The surface this antibody Fv covered was mostly an acidic helix near the C-terminus of its target, a YHS domain-containing protein from Alphaproteobacteria, along with nearby loops, a strand and part of another helix. Nothing was measured at the bench: all the structures and outcomes here were computed.

Target sequence: MKLYVLITALLGLTLFTPSYAAADEKPIYTSWRNNIAVGGYDTVSFFVGTPQLGKSEFSAQYKGATWHFQTEANRDLFLANPTAFAPQYGGYCAWAIARGKLAKGSPKHWYVENGRLYLNFNDRIRDRWLADKESFIEMADERWPDILE

Starting Fv: VH: EVQLQESGPSLVKPSQTLSLTCSVTGDSVSTNRGSWIRKFPGNKLEYMGYINYNGSISYHPSLKSRISITRDTSKNQHYLQLSSVTTEDTATYYCANKKDRYWGEGTLVTVSA VL: DIVLTQSPATLSVTPGDSVSLSCRASQSVSNFLHWYQQKSHESPRLLIKYASQSISGIPSRFSGSGSGTDFTLSINSVETEDFGMYFCQQRYNIGKTFGGGTKLEIK

I call the heavy and light chains HC and LC and number each sequentially, without an antibody numbering scheme. Residues with neither prefix belong to the target. At the start, HC R33, LC R91 and LC K96 formed salt bridges with E142, while HC Y50 and LC K96 held E138. HC K99 hydrogen bonded to the target backbone, and LC Y92 and LC F32 lay against M139 and R143, respectively. Each variant was compared with the parent, meaning the best design up to that point.

The first mutation was Y to K at LC position 92, in CDR-L3, and predicted binding went up. Lysine rested against M139 as tyrosine had, and HC Y53 picked up a contact with W144. Lysine's methylenes can cover a methionine, and its charge may have suited the acidic surroundings, though it formed no salt bridge. This variant became the parent.

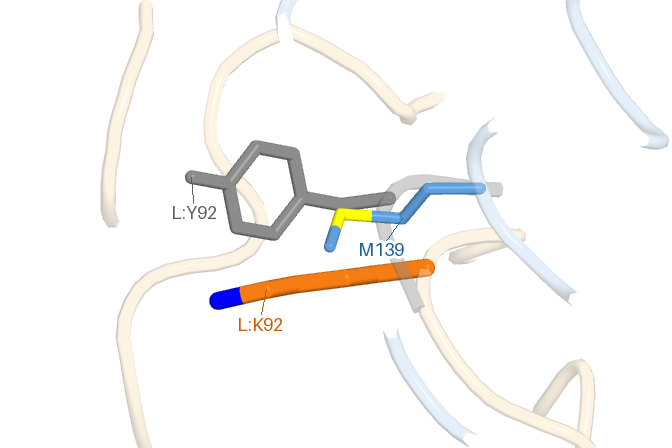
Y to K at LC position 92 beside M139, with the old side chain gray, the new one orange and target residues blue. The close-ups each come from a single predicted structure, whose polar contacts are dashed; the discussion ignores those that don't recur across predictions.

Following G to Q at HC position 55 and K to T at HC position 99, the modelled complex was less stable. Position 55, in CDR-H2, only grazed R116 either way. In CDR-H3, HC K99 had donated hydrogen bonds to the backbone of D141, E142 and W144, where carbonyls at the end of a helix offer a good site for an ammonium group. The short threonine kept only the packing against E142. That loss was the likelier cause, despite a new contact between LC Y50 and R143, but the mutations were not separated.

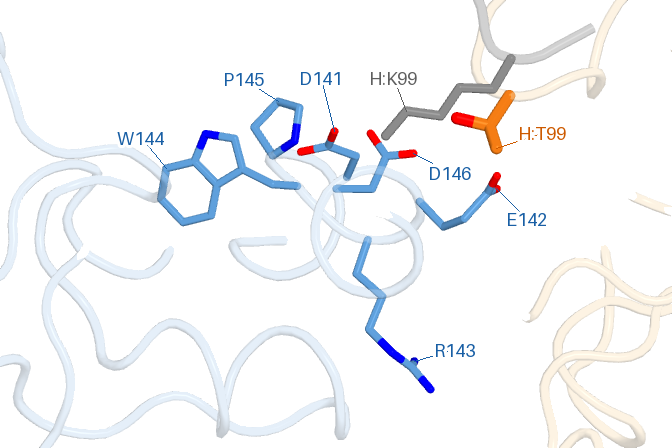
K to T at HC position 99, with the target stretch from D141 to D146.

In silico, the variant with K to F at LC position 92 and N to D at LC position 93 had lower affinity than the parent. Phenylalanine still lay against M139, and position 93 stayed at the fringe of E138, so the contacts did not explain the drop. Together the mutations made CDR-L3 more negative, which may have mattered opposite an acidic helix.

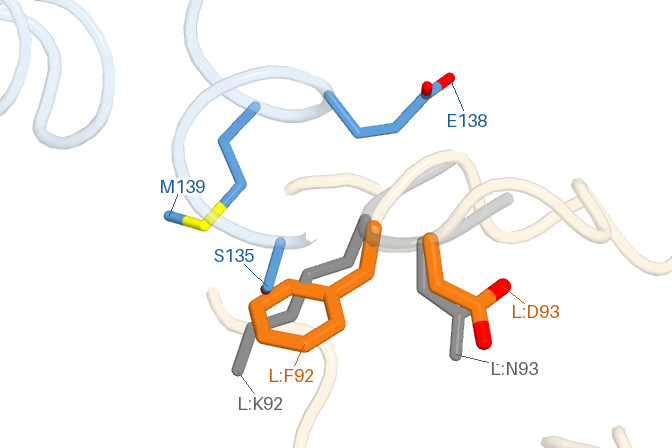
K to F at LC position 92 and N to D at LC position 93, near S135, E138 and M139.

With S to R at HC position 58 and F to W at LC position 32, predicted binding went down. The CDR-H2 serine had only brushed E138 in the parent, whereas arginine formed salt bridges with E134 and E138 and hydrogen bonded to the E134 backbone. In CDR-L1, tryptophan covered M139, E142 and R143 just as phenylalanine had, but LC R91 lost its packing against E142. The larger ring may have crowded that neighbor, though neither mutation could be blamed individually.

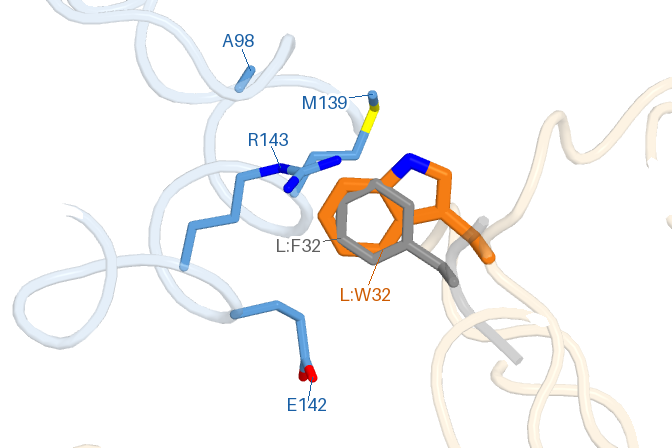
F to W at LC position 32, among A98, M139, E142 and R143.

After N to E at LC position 31 and R to E at LC position 91, the complex was predicted to be far less stable. LC N31 had hydrogen bonded to R143, and LC R91 had both lain against E142 and paired with its charge. The variant could not be placed reliably on the target, so its contacts were unknown. Repulsion from a carboxylate facing E142 was a plausible explanation.

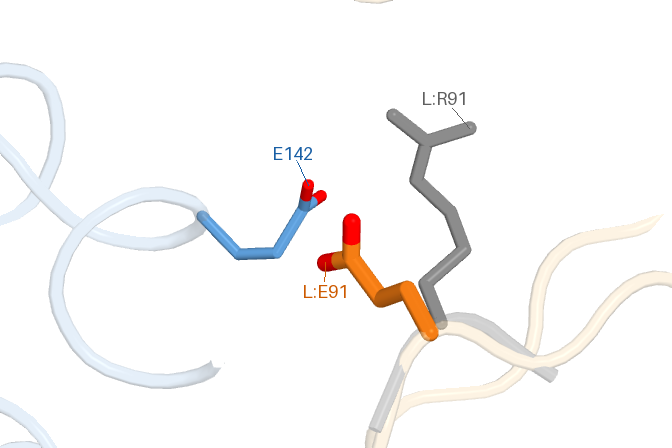
R to E at LC position 91 beside E142, with the variant laid onto the parent's pose.

Computed affinity declined for the variant with T to S at HC position 31 and K to Y at LC position 92. Neither residue at the CDR-H1 position made lasting contact with the target. The restored tyrosine scarcely reached M139, and HC Y53 lost its contact with W144. This fit the first variant, where lysine alone had been preferred over tyrosine.

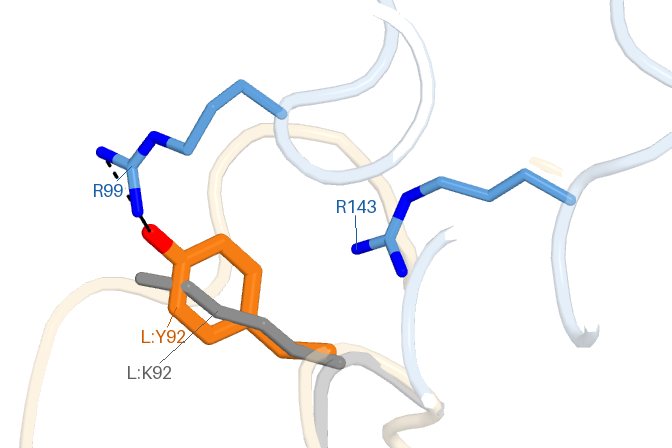
K to Y at LC position 92, with R99 and R143 drawn and the parent laid onto the variant's pose.

Changing N to A at HC position 52 lowered predicted binding. This CDR-H2 asparagine had hydrogen bonded to D141 in the starting design but touched it only lightly in the parent. Alanine made no consistent contact, while LC Y50 gained one with R143. So small a loss did not fully explain the result, although the amide may have offered D141 an intermittent partner or helped shape the loop.

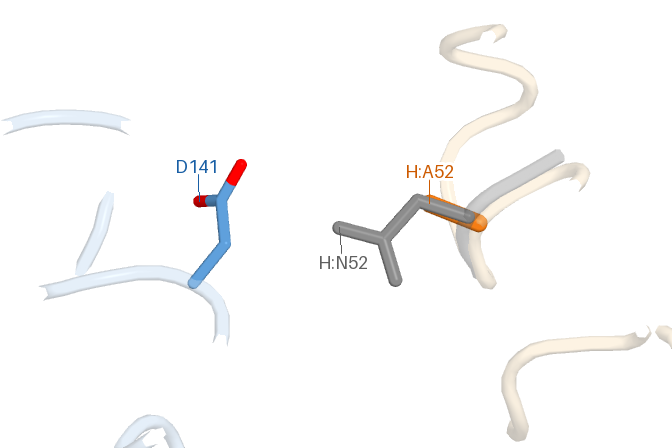
N to A at HC position 52, next to D141.

Following Y to R at HC position 50 and I to L at LC position 94, the modelled complex was less stable. The CDR-H2 tyrosine had both covered E138 and hydrogen bonded to it, and arginine replaced this with salt bridges to E138 and D141. Leucine sat more closely against E138 than isoleucine had, while HC N54 lost its backbone hydrogen bond to R116. Complementary charge may not have made up for the ring's fit, though the leucine could also have contributed.

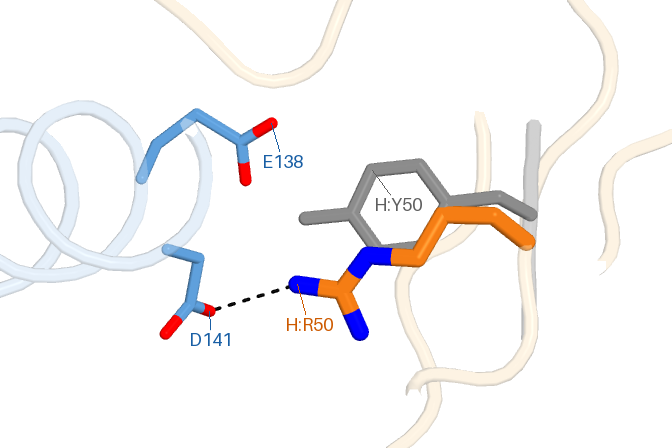
Y to R at HC position 50, facing E138 and D141.

In silico, K to R at HC position 98 with K to P at LC position 92 gave lower affinity than the parent. Position 98, in CDR-H3, stayed clear of the target with either residue. Proline kept the contact with M139, and HC Y53 even gained a hydrogen bond to W144, so the contacts gave no reason for the decline. Proline did remove a positive charge and may have constrained CDR-L3.

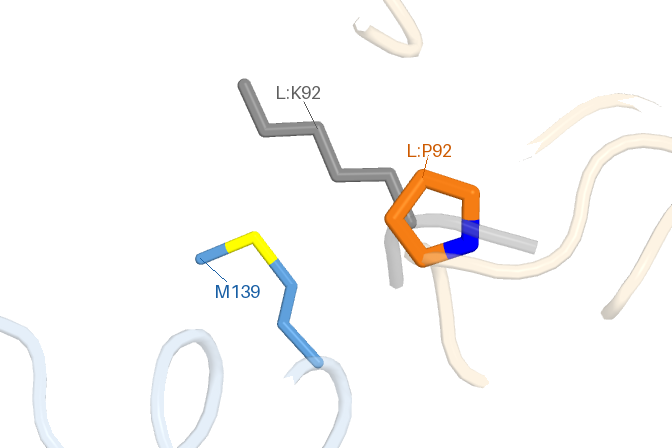
K to P at LC position 92, beside M139.

With F to Y at LC position 32 and N to D at LC position 93, predicted binding went up. Tyrosine kept a ring against M139 and E142 while adding hydrogen bonds to R143 and to the backbone of A98 and M139. The aspartate only skimmed S135 and E138. Elsewhere, LC Y50 gained contact with R143, and HC N54 lost hydrogen bonds to Q88 and R116. A hydroxyl satisfying nearby polar groups, with little added bulk, was the likelier source of the gain, but it was not tested alone. Both mutations were carried forward in the new parent.

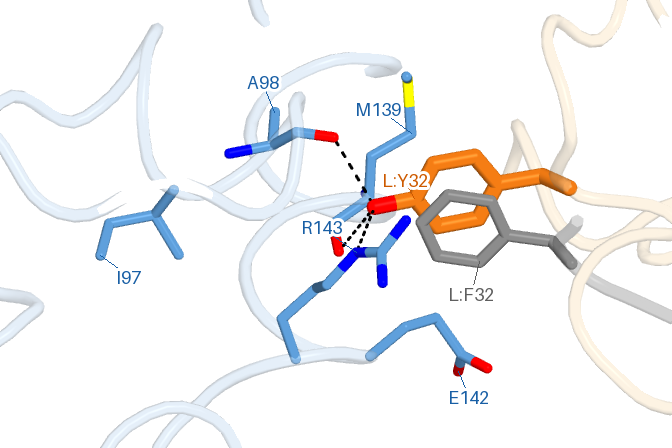
F to Y at LC position 32, surrounded by I97, A98, M139, E142 and R143.

Following T to S at HC position 31, this time alone, the complex was predicted to be about equally stable. Neither side chain engaged the target, so losing a methyl group apparently mattered little. This also suggested that the tyrosine at LC position 92 had caused the earlier decline when the two were combined. The parent was kept.

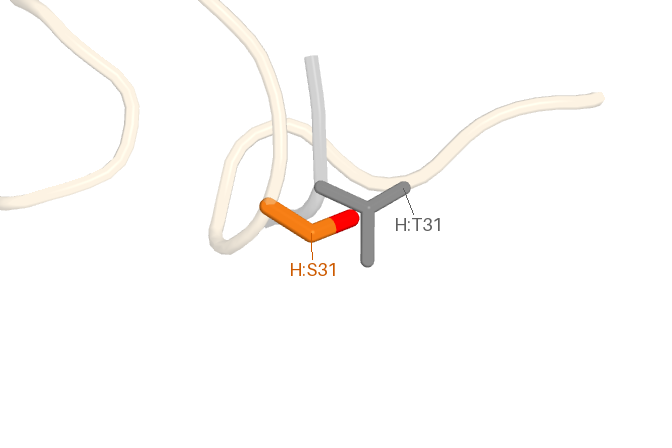
T to S at HC position 31, with no target residue close enough to draw.

Computed affinity fell sharply for the variant with Y to S at HC position 50 and S to N at HC position 58. Serine hardly reached E138, which tyrosine had covered and hydrogen bonded to, and the asparagine came up against that glutamate instead. The Fv settled differently, with HC R33 trading its E142 salt bridge for one with E138. HC N52 and HC N54 gained contacts with D141 and R116, but the hydrogen bonds from LC N31 to R143 and from LC Y32 to the A98 backbone were lost.

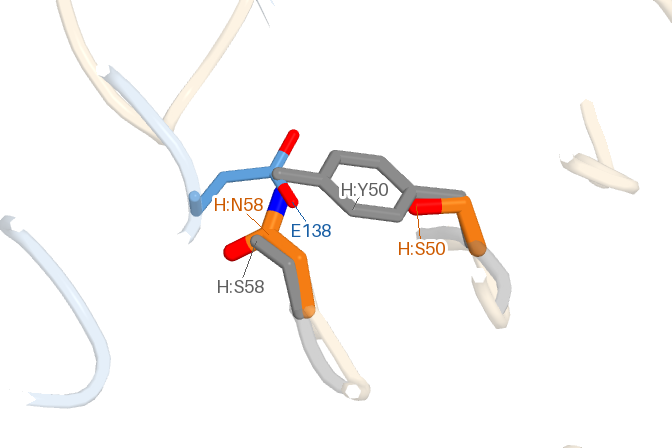
Y to S at HC position 50 and S to N at HC position 58 around E138, with the parent laid onto the variant's pose.

Making only Y to S at HC position 50 also sent predicted binding far down. Again the serine fell short of E138 and the Fv moved, with HC R33 and HC S58 engaging that glutamate. LC N31 lost R143, and LC Y32 lost its hydrogen bonds to the A98 and M139 backbone. Removing the tyrosine was therefore enough for a large decline. Its ring probably helped position the whole Fv, since the losses extended into the other chain.

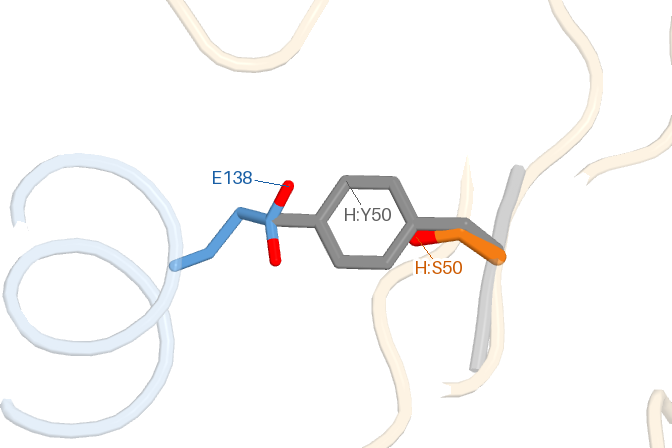
Y to S at HC position 50 beside E138, with the parent laid onto the variant's pose.

Following S to D at HC position 56 and S to R at HC position 58, the modelled complex was more stable. These CDR-H2 serines had made only glancing contact with R116 and E138, respectively. Now aspartate formed a salt bridge with R116, arginine formed one with D141, and HC N52 hydrogen bonded to D141. The same arginine had paired with E134 and E138 in an earlier, weaker variant, so its value may have depended on its neighbors. The credit belonged to the pair, and both mutations were kept.

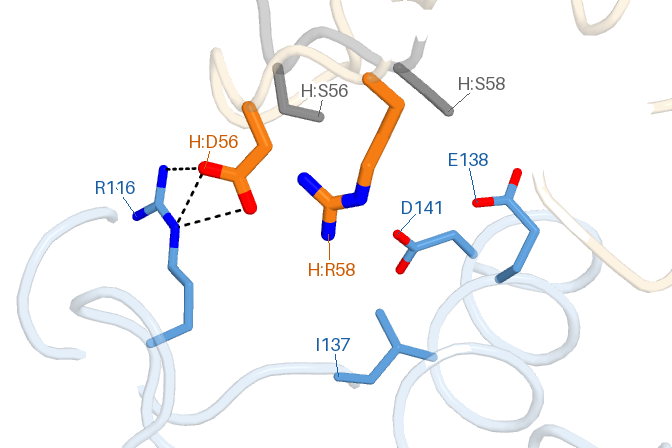
S to D at HC position 56 and S to R at HC position 58, with R116, I137, E138 and D141.

That variant was the best overall, with a confidently modelled interface and predicted binding far better than the start. It carried D56 and R58 in the HC, and Y32, K92 and D93 in the LC.

Final Fv: VH: EVQLQESGPSLVKPSQTLSLTCSVTGDSVSTNRGSWIRKFPGNKLEYMGYINYNGDIRYHPSLKSRISITRDTSKNQHYLQLSSVTTEDTATYYCANKKDRYWGEGTLVTVSA VL: DIVLTQSPATLSVTPGDSVSLSCRASQSVSNYLHWYQQKSHESPRLLIKYASQSISGIPSRFSGSGSGTDFTLSINSVETEDFGMYFCQQRKDIGKTFGGGTKLEIK

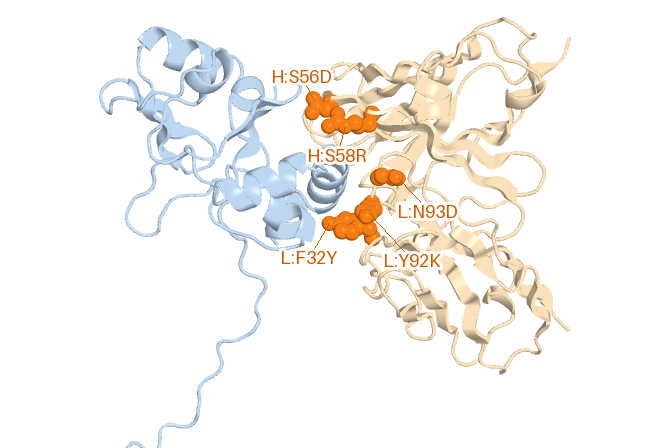
The final complex, with the target pale blue, the binder pale orange and side chains that differ from the start as orange spheres.

For this target, the predictions favored positive side chains around the acidic helix: HC R33, LC R91 and LC K96 at E142, and the long HC K99 reaching the helix-end backbone and D146. They favored tyrosine at HC position 50 over E138, a small polar amide at HC position 52 by D141, and lysine at LC position 92 against M139. Two further preferences came from paired mutations: tyrosine at LC position 32, by A98, M139 and R143, and HC D56 with HC R58, matching the charges of R116 and D141.

The clearest things to avoid were shrinking HC Y50 to serine and trimming HC N52 to alanine. Variants that put an acid at LC position 91, shortened HC K99, placed tryptophan at LC position 32 or replaced LC K92 were also disfavored, though each carried a second mutation. New salt bridges did not guarantee better predicted binding, and the designs that fared best added polar contacts while keeping the existing packing around E138 and E142.